# Tuning a nanobody against a cyclic nucleotide-binding protein

The target is a cyclic nucleotide-binding domain-containing protein from Hyphomicrobiales.

Target sequence: MSLESDMEVLGEVPLFQELSRDQLRLLAFGAEHRALRAGEILFRAEARADAGFVVASGEVHLVEGEGEERRIAMTVGRGTLLGEMALMADTRRPSSAVTATDCDFIRISRPLFRRMLQEYPEIAVILHQRIRDDFLAMAHRILELNDVFDYDEDDDTPAGPRE

Starting nanobody, numbered sequentially along the chain: QVQLQESGGGSVQAGGSLTLSCAASGYIDRIRAMGWFRQAPGKENEGVAAIGVFSGRTTYADSVKGRFTISRDNAKDTVYLRMNSLKPEDTAIYYCASGRNANLLRTTPNYWGQGTQVTVSS

Co-folded model of the target and the binder:
């Protein structure tokens, strides 16, 4: 893989559209490549997350739920950043990631991302806010999917009848 | 902040060729891709072709594959669309576009040119 090819893949990630060319190059240069065959686990739900992964090629299943409720929640491909919250904070994986095909990944560790922010502090506030906003948007979608009538037990705000 | 200047549009007979060009200027450090969209009368904008600024990776709409070729002159921040075997269905206003996401055709471009008319007569 060339540096330019890695920069191209990273440039498909929406979060990184705020980066300058030099900032993107820093990520590409410091990142690690990882290849998995179809059916392998990239990370497991509830595992401690220390890196984000960009899908450079192939397809990945995101598996949600436990026990009898395990299901493939979505399938993602090239240009998807998995675990963007892990770039900023010590978190746990909300789902398992299992390859659907042979895949190549670009692994961006939290130390690498933190070094980029330290080298280029002018972008740090923008990226921190963007990641927080992305996380909040994802959490709101998950809550909406879990609620049929919104006010049974886990909602402090009344929702009207839906019919 | 990014200016895109198209040229090269015009009229040709079916089966003919045209080459469009687009020069980018201004604050181009964060553009990731440049490319072309088109809008025929009464239709929605559709992506035609795109080229990535780092690796030169190209993508094309199915309707133009094999007939159109996008290329980039890295030294001049200029992209070209060579359109061969033109059909009346290719008649449209062609817009240069660029974006901060390298997947230009599947995302909303951030910057647009003024458009240039391409007319293909039977």
């Amino acid at each position: 893989m060339s540096l330019e090819s890695d920069m191209e893949v990273l440039g498909e990630v929406p979060l990184f559209q705020e980066l300058s060319r030099d900032q993107l190059r820093l990520l590409a240069f410091g990142a690690e490549h990882r290849a998995l065959r179809a059916g392998e686990i990239l990370f497991r739900a509830e595992a401690r997350a220390d890196a984000g992964f960009v899908v450079a090629s192939g397809e990945v299943h995101l598996v949600e739920g436990e026990g009898e409720e395990r299901r493939i929640a979505m399938t993602v491909g090239r240009g998807t950043l998995l675990g963007e919250m892990a770039l900023m904070a010590d978190t746990r994986r909300p789902s398992s990631a299992v390859t659907a095909t042979d895949c190549d990944f670009i692994r961006i560790s939290r130390p690498l991302f933190r070094r980029m922010l330290q080298e280029y502090p002018e972008i740090a506030v923008i990226l921190h806010q963007r990641i927080r906003d992305d996380f909040l948007a994802m959490a709101h979608r998950i809550l909406e999917l879990n609620d049929v009538f919104d006010y049974d037990e886990d909602d402090d705000t009344p929702a009207g009848p839906r019919e | 902040q990014v200016q895109l200047q198209e040229s090269g549009g015009g009229s040709v007979q079916a089966g003919g060729s045209l080459t469009l060009s687009c020069a980018a200027s201004g604050y181009i450090d964060r553009i990731r891709a440049m490319g072309w969209f088109r809008q025929a009368p009464g239709k929605e904008n559709e992506g035609v072709a795109a080229i990535g600024v780092f690796s030169g990776r190209t993508t094309y709409a199915d309707s133009v594959k094999g007939r159109f070729t996008i290329s980039r002159d890295n030294a001049k921040d200029t992209v070209y669309l060579r359109m061969n075997s033109l059909k009346p269905e290719d008649t449209a206003i062609y817009y240069c576009a660029s974006g901060r996401n390298a997947n230009l055709l599947r995302t909303t471009p951030n910057y647009w040119g003024q458009g240039t008319q391409v007319t293909v007569s039977s």

Every structure and outcome here is computed rather than measured, with each effect judged by comparing predicted interfaces.

## CDR2 and CDR3 at target E8 and E12

What does G52N+N103F do to the starting design, our initial baseline? The binder's G52, in CDR2, only grazes target E8, while its N103, in CDR3, rests against target E12.

Result: Predicted binding is much weaker, and the baseline stays. The variant has no reliable placement on the target. Both mutations add bulk, so crowding is plausible, but neither can be blamed individually.

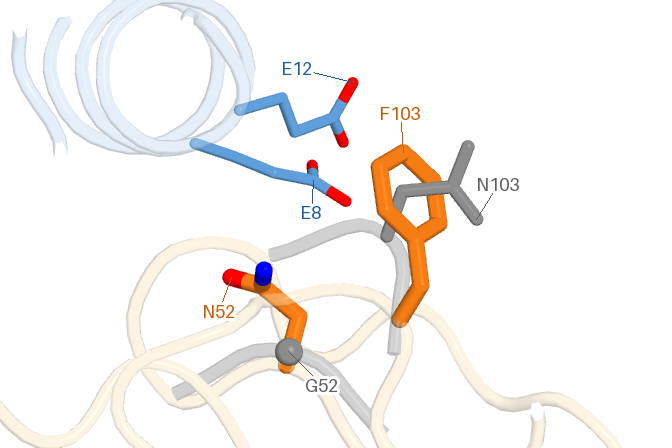
G52N+N103F near target E8 and E12, with old side chains in gray, new ones in orange and target residues in blue. These views use one predicted model apiece and draw its polar contacts as dashes; a bond that most other predictions lack is treated as absent in the text.

How does S55F fare? The binder's S55 lies against target E4 and E8, hydrogen bonding to E8 through both its backbone and its hydroxyl.

Result: The modelled interface deteriorates sharply, leaving no trustworthy contacts to inspect, and the mutation is dropped. A phenyl ring may simply be too large to sit this close to the target helix.

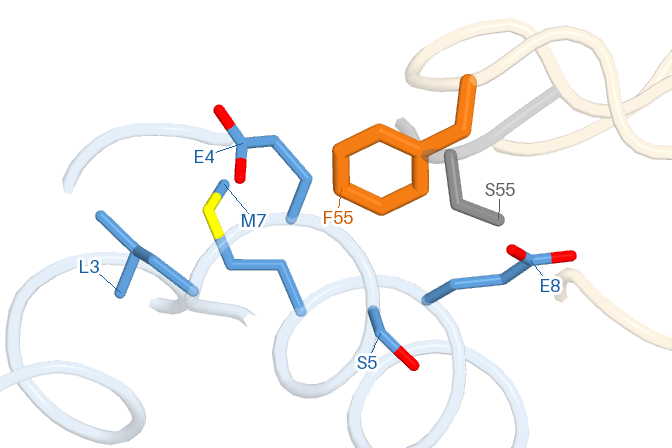
S55F beside target L3, E4, S5, M7 and E8.

## The target loop from Q17 to S20

What if two arginines become lysines, in R30K+R100K? In the binder's CDR1, R30 hydrogen bonds to the backbone of target E18 and touches target S20. In CDR3, R100 leans on target Q17.

Result: Predicted affinity rises, and this variant becomes the baseline. Binder K30 keeps the hydrogen bond and now lies against target E18, and both lysines form salt bridges to that glutamate. The new charge pairing probably outweighs their lost contacts with target S20 and Q17, though each mutation's share is unknown.

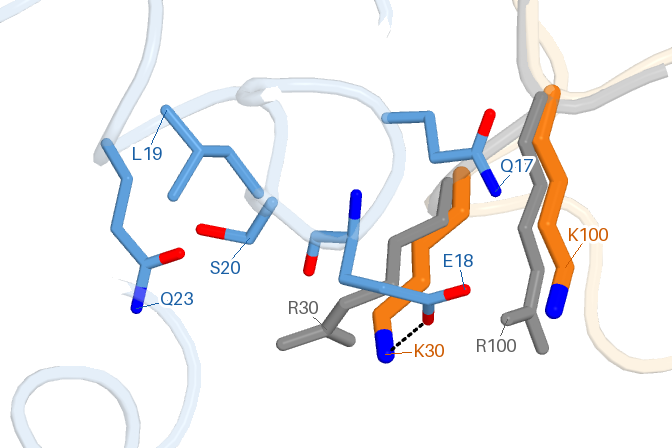
R30K+R100K with target Q17, E18, L19, S20 and Q23.

Next door, what is the effect of D29F? The binder's D29 sits against target S20.

Result: Computed binding goes down steeply, so the aspartate stays. No dependable bound arrangement emerges, and the old contact alone does not explain so large a loss. Perhaps this polar spot suits a short, charged side chain better than a hydrophobic ring.

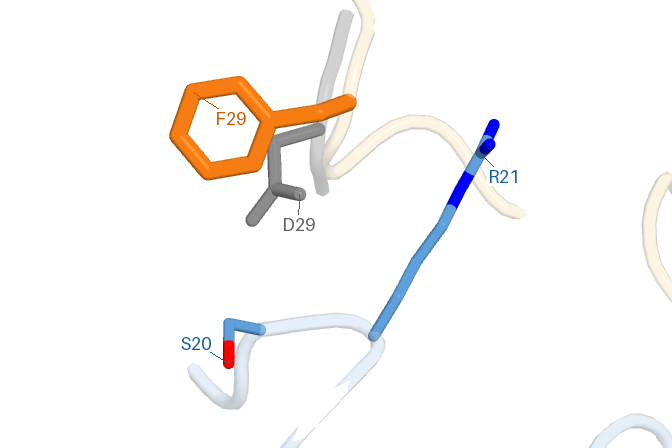
D29F overlaid on the baseline pose, with target S20 and R21.

## Around target E8, E12 and R78

What happens with R57T? The binder's R57, in CDR2, touches target E8 and R78, which puts its positive charge close to another.

Result: Predicted binding is greatly reduced, the pose becomes uncertain, and R57 is retained. Threonine removes the like-charge pairing, but arginine's reach and its attraction to the acidic helix may be worth more than the repulsion costs.

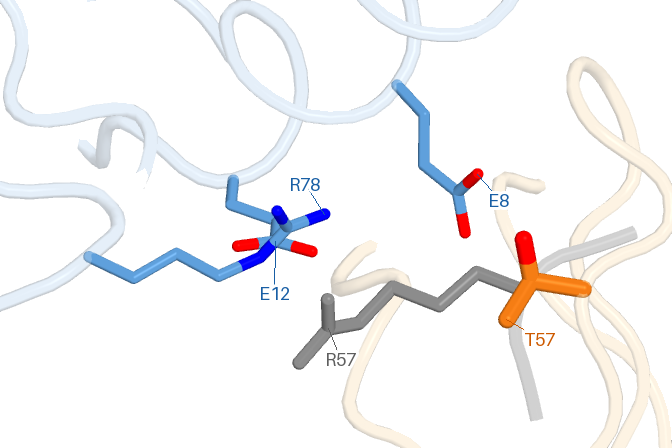
R57T among target E8, E12 and R78.

How does CDR2 respond to G52L+F54Y? Binder G52 makes only glancing contact with target E8. Binder F54 nestles among target E4, M7, E8, R21 and L24, and its backbone hydrogen bonds to that same E8.

Result: Predicted affinity falls a long way, with no convincing complex, and the pair is discarded. Leucine may not fit where glycine sits, or tyrosine's hydroxyl may be poorly accommodated near the hydrophobic target M7 and L24. This variant cannot separate the two.

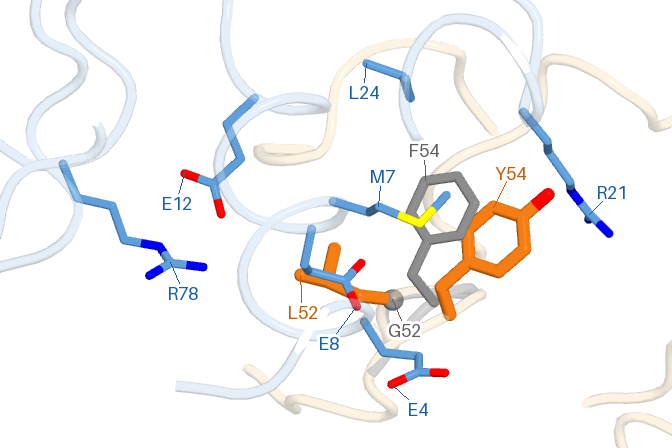
G52L+F54Y overlaid on the baseline pose, with target E4, M7, E8, E12, R21, L24 and R78.

What does N103Y do on its own? The binder's asparagine here rests on target E12.

Result: The modelled interface deteriorates badly, and the baseline holds. Without a credible pose the cause is uncertain, but both variants with a ring at this position lose heavily, suggesting that a smaller polar residue suits it better.

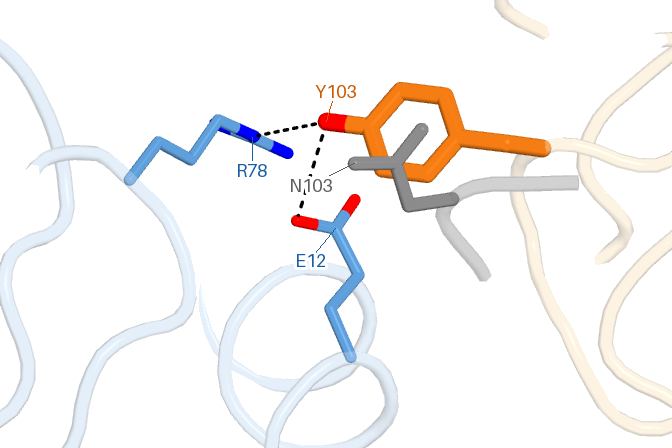
N103Y near target E12 and R78.

And N101D, which changes charge while keeping nearly the same shape? Binder N101 touches target E12 and hydrogen bonds to its backbone.

Result: Predicted binding is far weaker, with no well-defined docking, so N101 remains. Asparagine's amide can donate a hydrogen bond to a backbone carbonyl, whereas aspartate's carboxylate cannot. That loss, along with a negative charge beside a glutamate, is the likely cause.

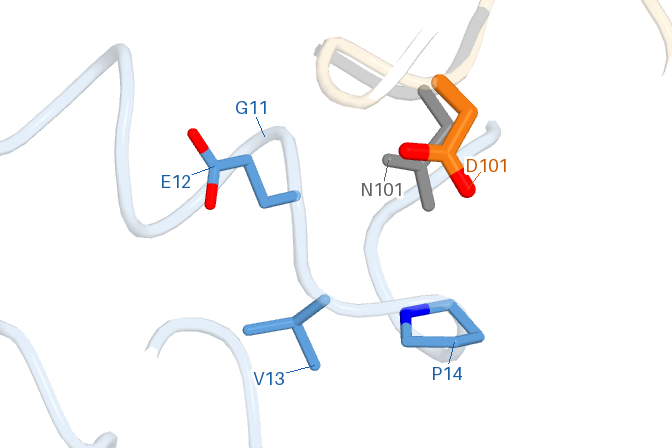
N101D with target G11, E12, V13 and P14.

## CDR1 and the target backbone

What comes of removing a side chain with K30G? Binder K30 lies along target E18, forming a salt bridge to its side chain and a hydrogen bond to its backbone.

Result: Computed binding goes down sharply, and the lysine is kept. The variant cannot be placed with confidence. Glycine offers no charge to pair with target E18, and its flexibility may also loosen CDR1.

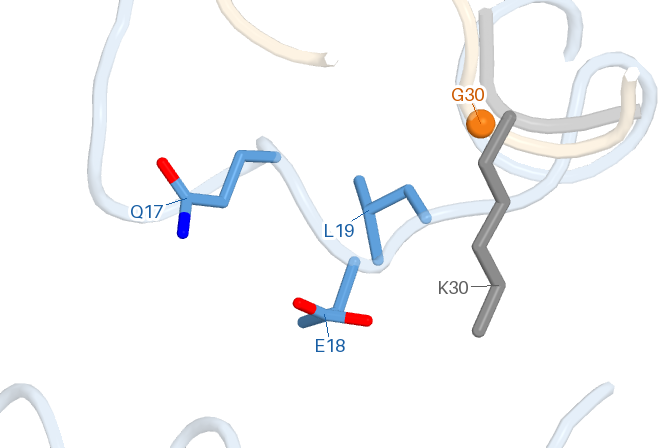
K30G overlaid on the baseline pose, with target Q17, E18 and L19.

Where does R32W+R57K lead? Binder R32 hydrogen bonds to the backbone of target F16, Q17 and L19 and touches target L24. Binder R57 still meets target E8 and the like-charged target R78.

Result: There is a large fall in predicted affinity, and neither mutation is adopted. The bound geometry is unresolved, but tryptophan probably cannot reproduce the way arginine donates hydrogen bonds along a loop. The lysine at binder position 57 may contribute to the loss too.

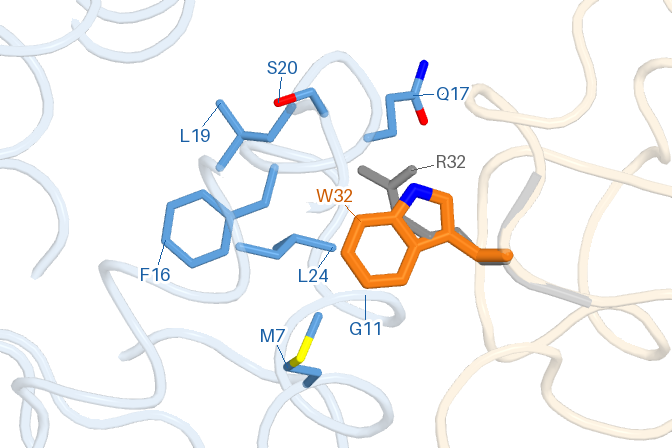
R32W overlaid on the baseline pose, with target M7, G11, F16, Q17, L19, S20 and L24.

## The target helix from E4 to E12 and its adjoining loop

What does G52P do? Binder G52, which just brushes target E8, is this time mutated alone.

Result: Predicted binding is severely reduced, no reliable complex appears, and glycine stays. So slight a contact hardly explains this, but proline restricts the backbone and may reshape CDR2. A need for a small, flexible residue would also fit the paired variants containing G52N and G52L.

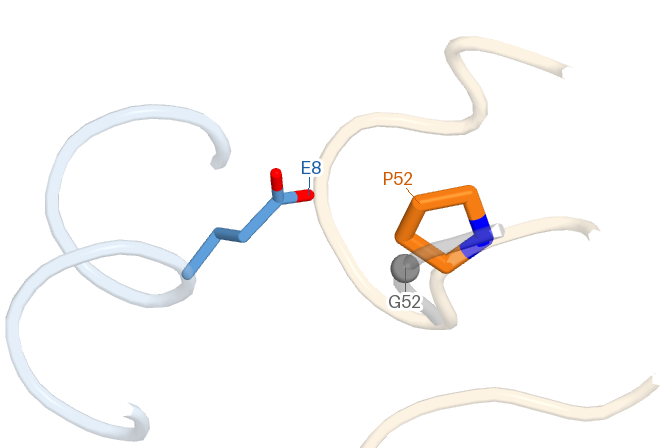
G52P next to target E8.

How about S55N+A102E? Binder S55 contacts target E4 and E8 and hydrogen bonds to the latter. Binder A102 sits against target G11 and E12, with a backbone-to-backbone hydrogen bond to the glycine.

Result: The modelled interface deteriorates markedly, with no settled pose, and the baseline is unchanged. A glutamate at binder position 102 could crowd the helix and repel target E12, although the asparagine cannot be ruled out as a cause.

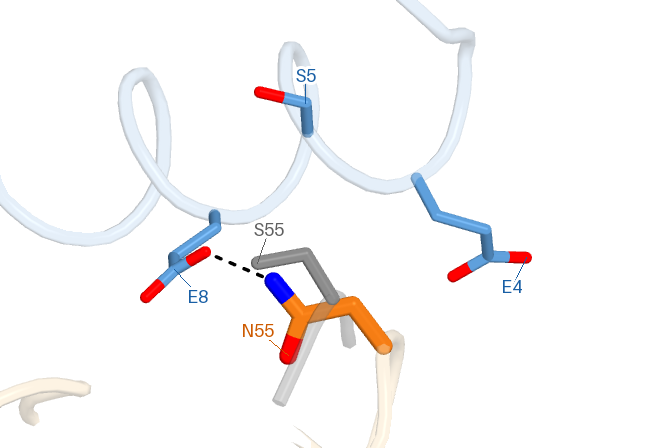
S55N with target E4, S5 and E8.

What about S55V? The same binder serine, lying against target E4 and E8, trades the hydroxyl that bonds to E8 for a small, branched hydrocarbon.

Result: Predicted binding is stronger, and S55V joins the baseline. Valine keeps both neighbours and the backbone hydrogen bond, and also reaches target S5. Elsewhere, binder R32 now touches target G11, binder K100 touches target Q17, and the backbone of binder R57 hydrogen bonds to target E8. The hydroxyl appears dispensable, and valine may fill a shallow space too tight for phenylalanine.

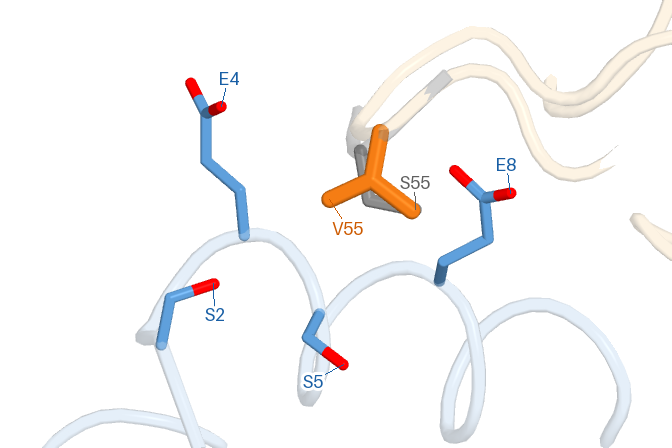
S55V with target S2, E4, S5 and E8.

What follows from A102G? The binder's alanine touches target G11 and E12, and its main chain hydrogen bonds to that of target G11.

Result: The modelled interface improves, making this variant the baseline. Glycine gives up the packing but preserves the hydrogen bond. Meanwhile, the backbone of binder G56 gains a hydrogen bond to target E8, and binder R57 gains a salt bridge to target E12. Removing the methyl group may let the binder settle more closely against the helix.

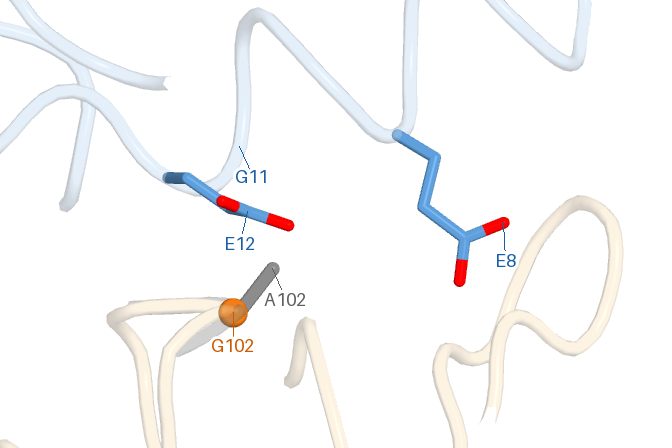
A102G with target E8, G11 and E12.

What is the effect of K30E+G102K? Binder K30 rests against target E18 in a salt bridge, while binder G102 meets target G11 backbone to backbone.

Result: Computed binding goes down by a wide margin, and both mutations are set aside. With no credible pose, two explanations remain open: the new glutamate may repel target E18, and the new lysine may obstruct the close approach to target G11.

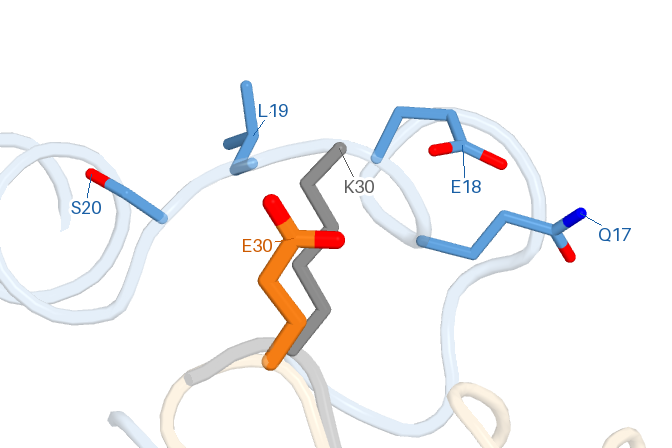
K30E overlaid on the baseline pose, with target Q17, E18, L19 and S20.

## The whole interface

The best design overall carries R30K+S55V+R100K+A102G. Its predicted binding is much stronger than the starting nanobody's, and its interface is modelled with confidence.

Final sequence: QVQLQESGGGSVQAGGSLTLSCAASGYIDKIRAMGWFRQAPGKENEGVAAIGVFVGRTTYADSVKGRFTISRDNAKDTVYLRMNSLKPEDTAIYYCASGKNGNLLRTTPNYWGQGTQVTVSS

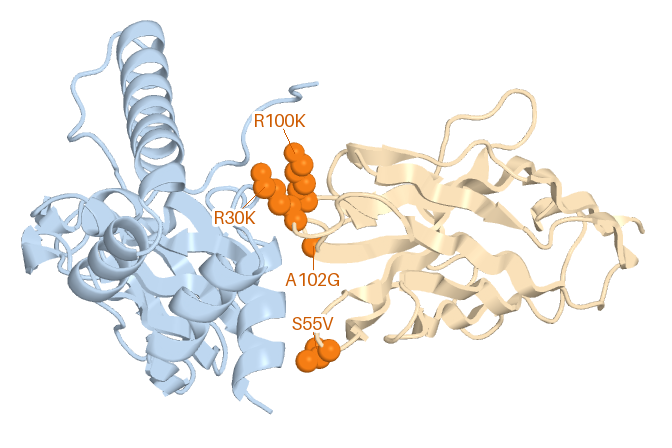
The final complex, with the target in pale blue, the binder in pale orange and side chains that differ from the start as orange spheres.

Along the target's loop, the predictions favor positive charges and hydrogen bond donors. Lysines at binder positions 30 and 100 pair with target E18, while binder R32 holds the backbone of target F16 and L19. Nearby, the backbones of binder I28, D29 and I31 hydrogen bond to target R21, with aspartate preferred over phenylalanine at 29.

Along the acidic helix, they favor a close fit. Binder F54 supplies a ring against target M7 and L24, a compact valine suits position 55, and the binder backbone from 55 to 57 hydrogen bonds to target E8. Target E12 is met by a long positive side chain at binder position 57 and a neutral amide at 101, while glycine at 102 pairs its backbone with target G11.

The predictions argue against aromatic rings at binder positions 29, 55 and 103, proline at 52, aspartate at 101, and removing the positive side chain at 30 or 57. Replacing binder R32 or F54, or putting a charge at 102, also looks risky, though that evidence comes only from paired mutations. Overall, they favor modest changes in size that complement the target's glutamates and leave room for backbone hydrogen bonds.